The target was a DUF695 domain-containing protein: MGFLDALFGRSKPVKPDLDQLFGIPSAALTLQAATGFLPTGLGSVCFAAVEGGAFAEVQTQVRALLDADTERGGIPVEASRDDYGYSWLLARHAPEELPDLVNDLHAVNSELEANGFGPQLLCSIVAFRDPEGRSLGLVYLYKRGTFYPMCKLPGQEKRNNPLEIEISNLLRNDLRIESDLSRWFPVWGAPGLDG

The starting design was an 83-residue minibinder: SRLRAYMFIFSDLSSEDLKEAYEDAVEELERLAEAGDWEAFDAYAEEAMEVIEFIEENGLMNAELEPAFARFRKAVAELERRR

The site had two parts. The target's N-terminal helix offered F3, L4, L7 and F8 for hydrophobic packing and R10 for salt bridges. The other part included target Y84, Y86, L122 and F185, with polar K143, D180, S182 and R183 also within reach. Every structure and binding outcome here was computed, not measured. Throughout, changes and "positions" refer to the binder, and the residues they contact belong to the target.

Round 1 changed R to H at position 4, in the opening loop, along with Y to F at position 6 and M to F at position 7, both in helix 1. The old residues touched target Y84, L4 and F185, respectively. The trio was expected to enhance affinity and became the working design. The histidine lay against Y84, G85 and Y86 and hydrogen-bonded to the G85 backbone, position 6 stayed on L4, and position 7 reached Y86, L122 and F185. Broader packing probably helped, though this round could not apportion the credit.

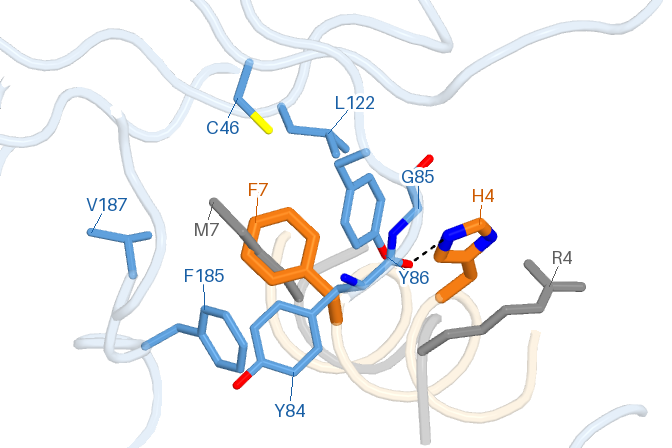
R to H at position 4 and M to F at position 7, with old side chains gray, new ones orange, and target residues including Y84, Y86 and F185 blue. In every panel, a dashed line is a polar contact in that particular model; a bond that most other predictions lack is treated as absent in the text.

Round 2 changed F to G at position 6, where the ring rested on target L4. Affinity was expected to fall. Glycine only grazed Y86 and F185, and binder S15 and N62 lost hydrogen bonds. Removing the ring presumably cost both packing and helix stability.

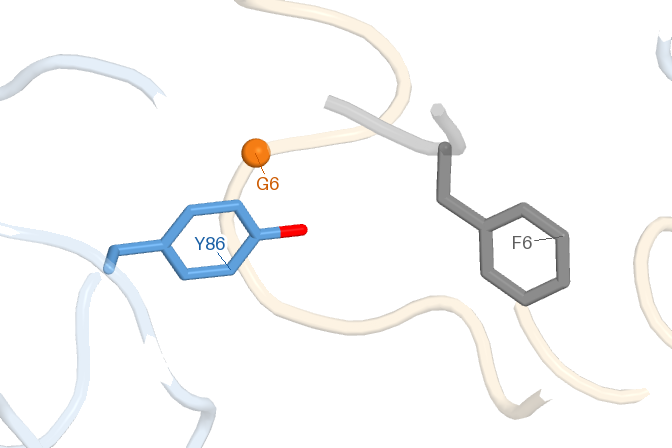
F to G at position 6 near target Y86, with the old binder overlaid on the new pose.

Round 3 combined H to M at position 4, F to W at position 7 and A to Q at position 21, in helix 2. The histidine had covered target Y84 through Y86, the phenylalanine Y86, L122 and F185, and the alanine R10. This set was expected to reduce affinity. Glutamine added packing and a hydrogen bond to R10, but methionine lost the G85 bond and tryptophan traded Y86 and L122 for L141. Those losses may have outweighed the gain.

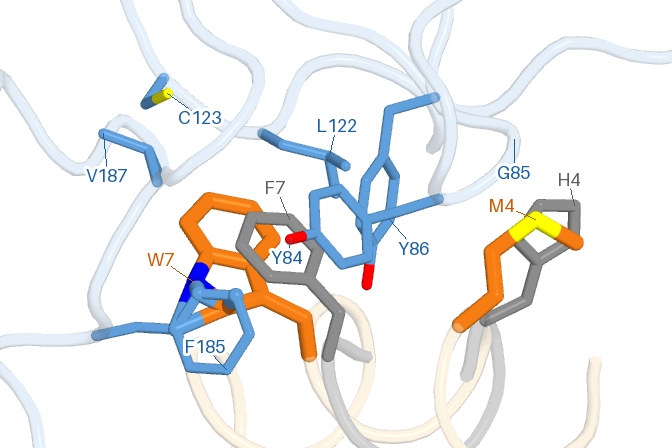
H to M at position 4 and F to W at position 7, with target Y84, Y86, L122 and F185.

In round 4, L to P at position 3 replaced a loop residue touching target Y84. The prediction was for reduced affinity. Proline kept Y84 and added a backbone hydrogen bond to Y86, while binder D12 exchanged a bond to target K12 for a salt bridge with K143. These contacts did not explain the result.

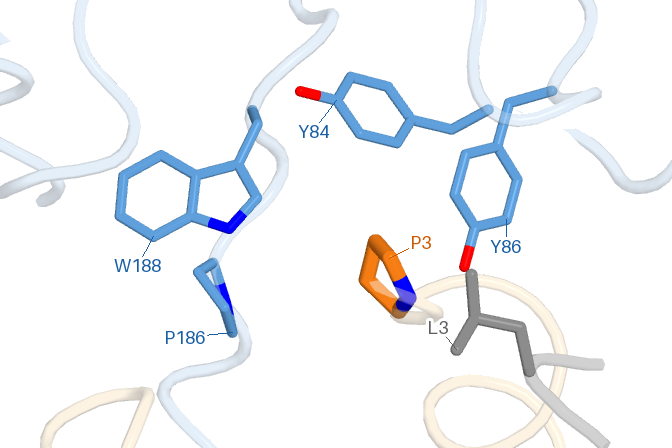
L to P at position 3 near target Y84 and Y86, with the old binder overlaid on the new pose.

Round 5 tried A to L at position 48, where helix 3 met target F3. It was expected to reduce affinity. No reliable pose emerged, so one can only suspect that leucine was too bulky for the space beside that ring.

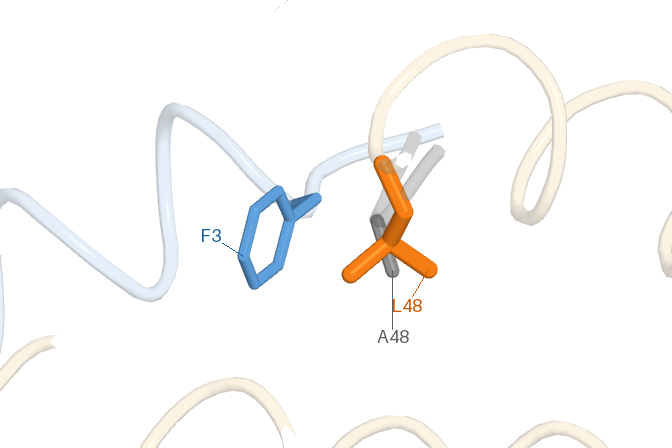
A to L at position 48 beside target F3.

Round 6 changed H to R at position 4, replacing the ring that covered target Y84 through Y86 and bonded to G85. This reversion was expected to reduce affinity. Arginine made only marginal contact with Y86. As a lone change, it showed that histidine was preferred in this background, probably for its packing and hydrogen bond.

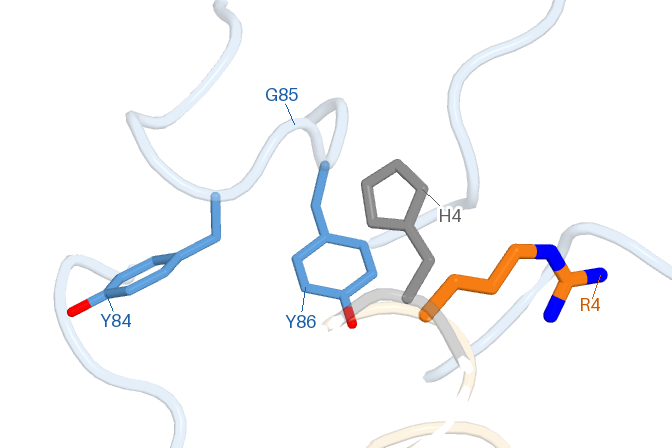
H to R at position 4, with target Y84, G85 and Y86.

Round 7 brought S to E at position 15 in helix 2, Y to K at position 44 in helix 3, and N to L at position 62 in a loop. The serine had hydrogen-bonded to target D180 and S182 and the asparagine to D180, while the tyrosine lay against G2 and F3. Reduced affinity was expected, and the complex could not be modelled with confidence. Possible causes included an acid facing D180, lost hydrogen bonds and poorer cover for F3.

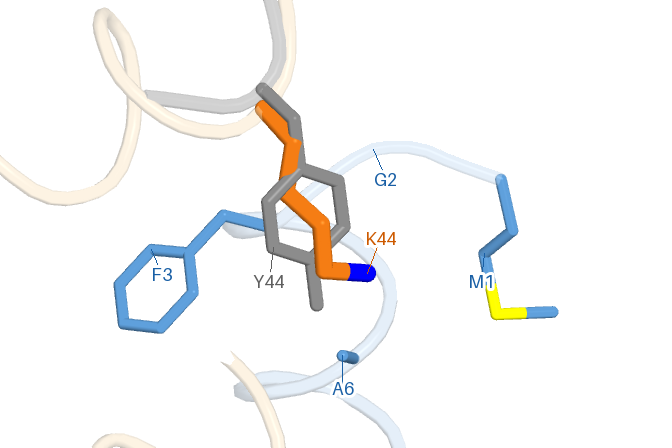
Y to K at position 44 near target G2 and F3, with the variant overlaid on the earlier pose.

Round 8 changed H to Y at position 4, F to R at position 7 and E to I at position 64. The first two had together covered target Y84 through Y86, L122 and F185, whereas the third, in helix 4, had no consistent partner. The combination was expected to reduce affinity. The pose moved, putting tyrosine on target L4 and arginine on target F8, with position 64 still unengaged. A charged side chain probably suited the phenylalanine's hydrophobic patch poorly.

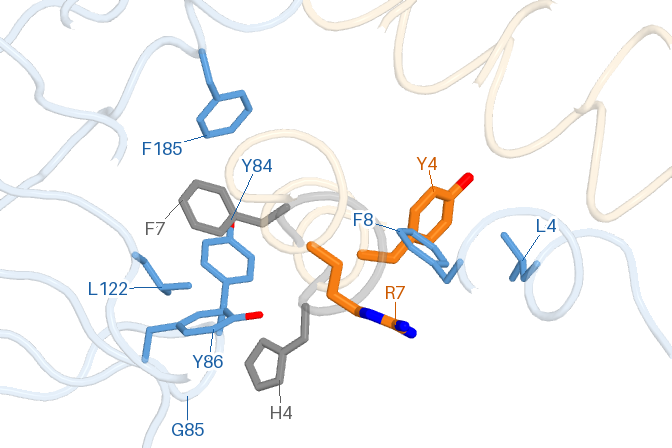
H to Y at position 4 and F to R at position 7, with target L4, F8, Y86 and F185.

Round 9 changed F to L at position 8, a helix 1 residue that by then only brushed target F8, Y86 and K143. This was expected to enhance affinity, and it joined the working design. Leucine settled against Y86, L122 and F185 and made a backbone hydrogen bond to Y86. The smaller, branched side chain apparently fitted where the rigid ring could not.

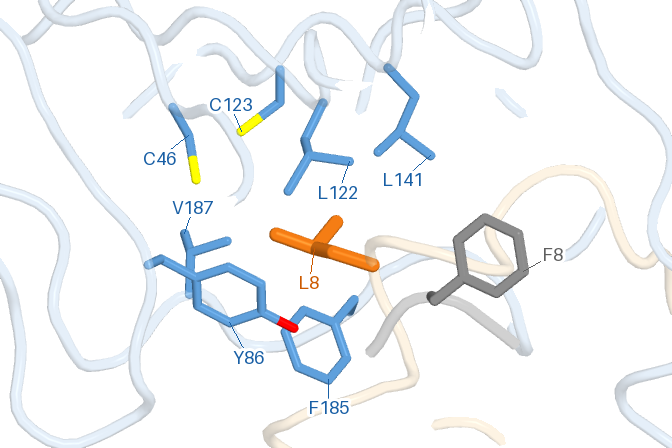
F to L at position 8, with target Y86, L122 and F185.

Round 10 combined F to Y at position 6, S to L at position 11 and I to Y at position 55. The phenylalanine had been touching target F8. The serine, at the end of helix 1, skimmed L141, K143, R144 and R183, and the isoleucine in helix 3 had no stable contact. Together they were expected to enhance affinity greatly, and all three were carried forward.

In a shifted pose, binder Y6 nestled against target C46, Y86, W88 and V187. Binder L11 met target L7, F8 and S11, with a backbone hydrogen bond to the last, and binder I9 gained L141 and F185. Position 55 only grazed S182 and F185. Helix 1 seemed to have found a better seat across both parts of the site, although no single change could be credited.

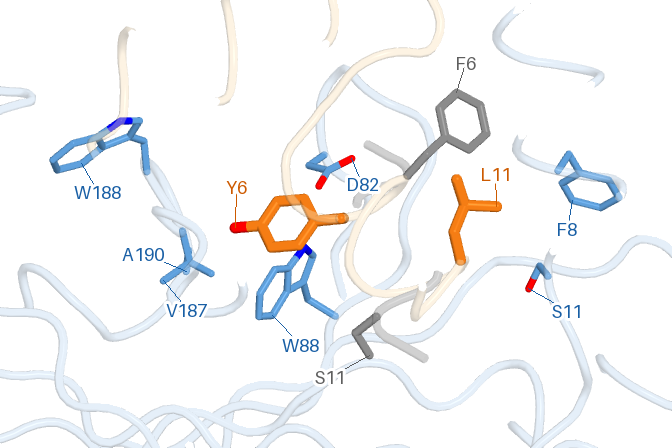
F to Y at position 6 and S to L at position 11 near target F8, S11, W88 and V187, with the old binder overlaid on the new pose.

Round 11 changed F to L at position 7, I to E at position 9 and D to E at position 17. The phenylalanine had touched target L4 and bonded through its backbone to Y86, the isoleucine contacted L122, L141 and F185, and the aspartate in helix 2 brushed R10. A large reduction in affinity was expected. The binder shifted, moving position 7 to F185 and position 9 to target F8, while position 17 still only brushed R10. Binder Y6 lost C46, Y86 and W88. Placing a charge on a hydrophobic patch was a likely cause.

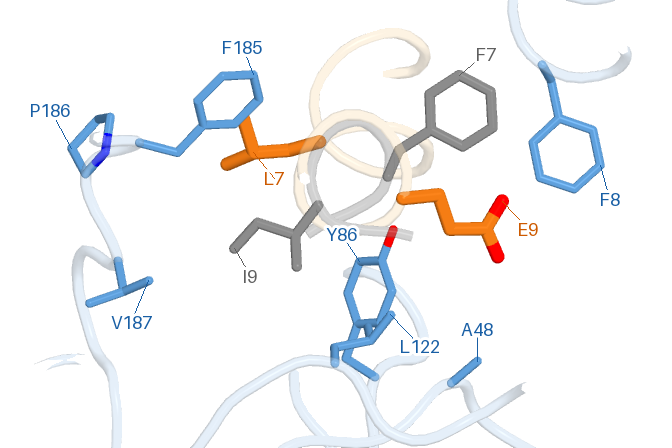
I to E at position 9 and F to L at position 7, with target F8, Y86, L122 and F185.

Round 12 tried R to L at position 2, F to V at position 10 and L to Y at position 60. The loop arginine had touched target L4 and paired with D5. The helix 1 phenylalanine contacted target F8, A48 and L122, with a backbone bond to K143, and the loop leucine lay on S182, W184 and F185. Affinity was expected to drop sharply. Positions 2 and 10 disengaged, the pose moved, and binder Y6 lost most of its partners. The new tyrosine's hydrogen bond to the S182 backbone apparently could not compensate.

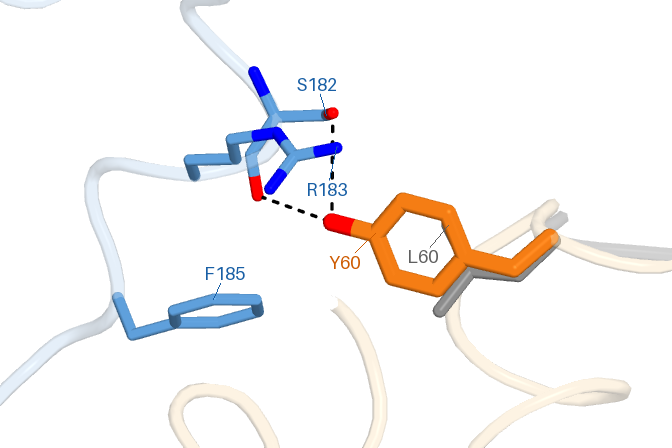
L to Y at position 60 near target S182, R183 and F185, with the old binder overlaid on the new pose.

Round 13 changed F to W at position 10, E to D at position 20 and Y to R at position 44. These had, in turn, touched target F8, A48 and L122, formed a salt bridge from helix 2 to R10, and covered M1 through F3. Expected affinity was essentially unchanged, so the working design stayed. Tryptophan kept the old contacts and added Y86 and a hydrogen bond to the P119 backbone. Aspartate lost the salt bridge, while arginine kept G2 and F3 and bonded to the M1 backbone. Gains and losses may have cancelled.

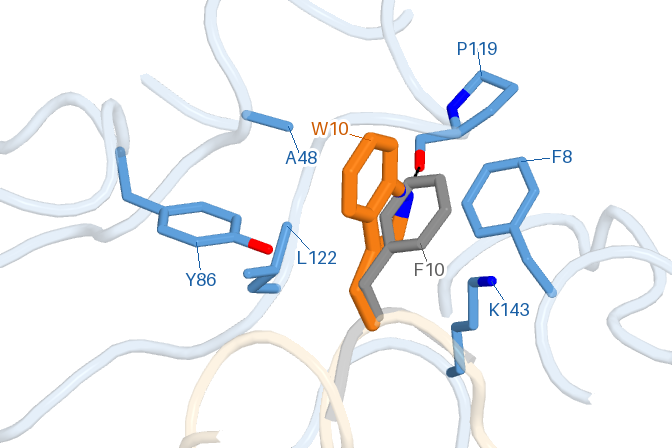
F to W at position 10, with target F8, A48, Y86, P119 and L122.

Round 14 brought L to I at position 3, Y to F at position 44 and N to F at position 58, in helix 3. The old residues had grazed target L4, covered M1 through F3 and touched P186, respectively. These changes were expected to reduce affinity severely. Isoleucine reached Y86, position 44 lost M1 and position 58 added F185. The pose also moved, separating binder R2, H4 and Y6 from target D5, Y84 and C46, which probably cost more than the new packing supplied.

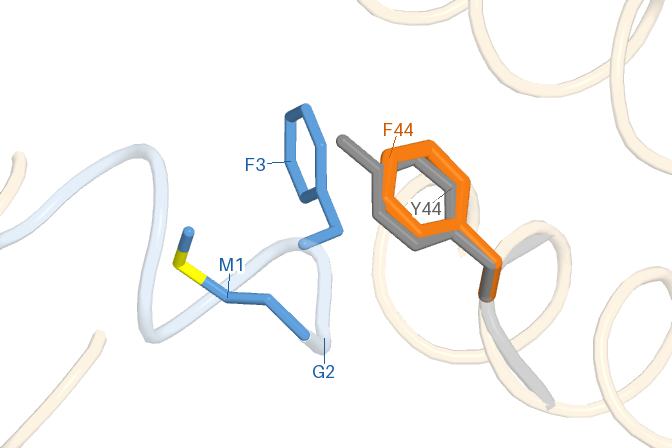
Y to F at position 44 near target M1, G2 and F3, with the old binder overlaid on the new pose.

Round 15 changed Y to I at position 6, D to Q at position 12 and L to E at position 13. The tyrosine had contacted target C46, Y86, W88 and V187. In the loop after helix 1, the aspartate touched K143 and paired with R183, and the leucine rested on L7 and R10. Greatly reduced affinity was predicted. In the altered pose, isoleucine found no stable partner, glutamine lost the salt bridge, and glutamate exchanged hydrophobic packing for a hydrogen bond to target S11. Any of these losses could have contributed.

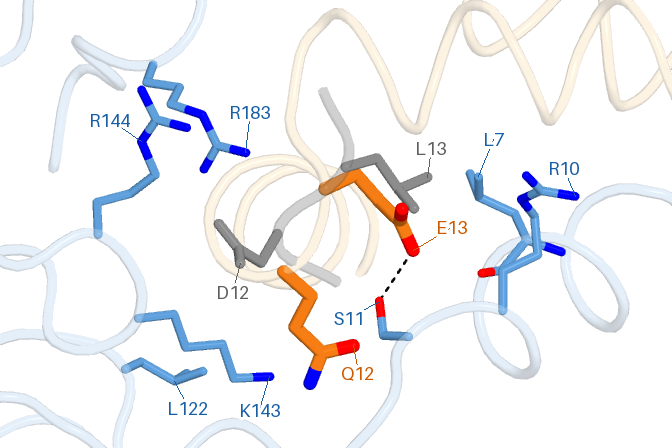
L to E at position 13 and D to Q at position 12, with target L7, S11, K143 and R183.

Round 16 combined D to E at position 17, A to P at position 48 and N to D at position 62. Their respective contacts had been a light touch on target R10, packing against F3, and hydrogen bonds to D180 and S182. The set was expected to reduce affinity by a wide margin. Glutamate reached target S11 and K12 and proline kept F3, but the new aspartate sat near D180, and binder Y6 lost most of its contacts as the pose shifted. Charge repulsion and proline strain in helix 3 were both plausible causes.

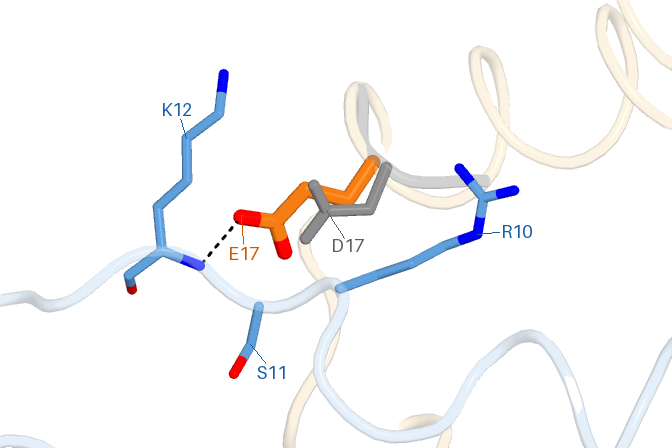
D to E at position 17 near target R10, S11 and K12, with the old binder overlaid on the new pose.

The best design overall came from round 10: SRLHAYFLIFLDLSSEDLKEAYEDAVEELERLAEAGDWEAFDAYAEEAMEVIEFYEENGLMNAELEPAFARFRKAVAELERRR

It differed from the start by binder H4, F7, L8, L11 and Y55, position 6 having returned to tyrosine. Its interface was modelled with confidence, and its expected affinity was far above that of the starting design.

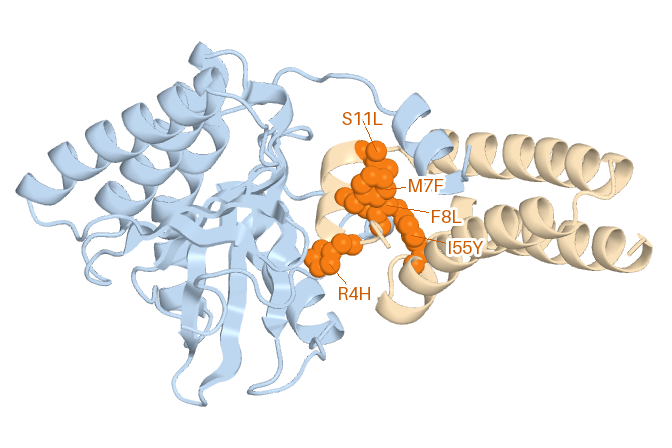
The whole final complex, with the target pale blue, the binder pale orange and side chains that differ from the start as orange spheres.

Against this target, the predictions favored a hydrophobic helix 1 bridging both parts of the site. That meant tyrosine at position 6 against target C46, Y86, W88 and V187, phenylalanine at 7, aliphatic side chains at 8, 9 and 11, and a large aromatic at 10. Every large predicted loss came with a shifted pose and lost contacts at position 6, even when the changes lay far away. Histidine was preferred at position 4, and a small alanine at 48 beside target F3. At the edges, the favored design kept binder D12 paired with target R183, leucines at positions 13 and 60, and neutral binder N62 bonding to target D180.

The predictions disfavored glycine at position 6, proline at 3 and leucine at 48. They also argued against charges at hydrophobic positions 7, 9 and 13, a small residue at 10 and acids facing target D180, though that evidence came only from combined changes.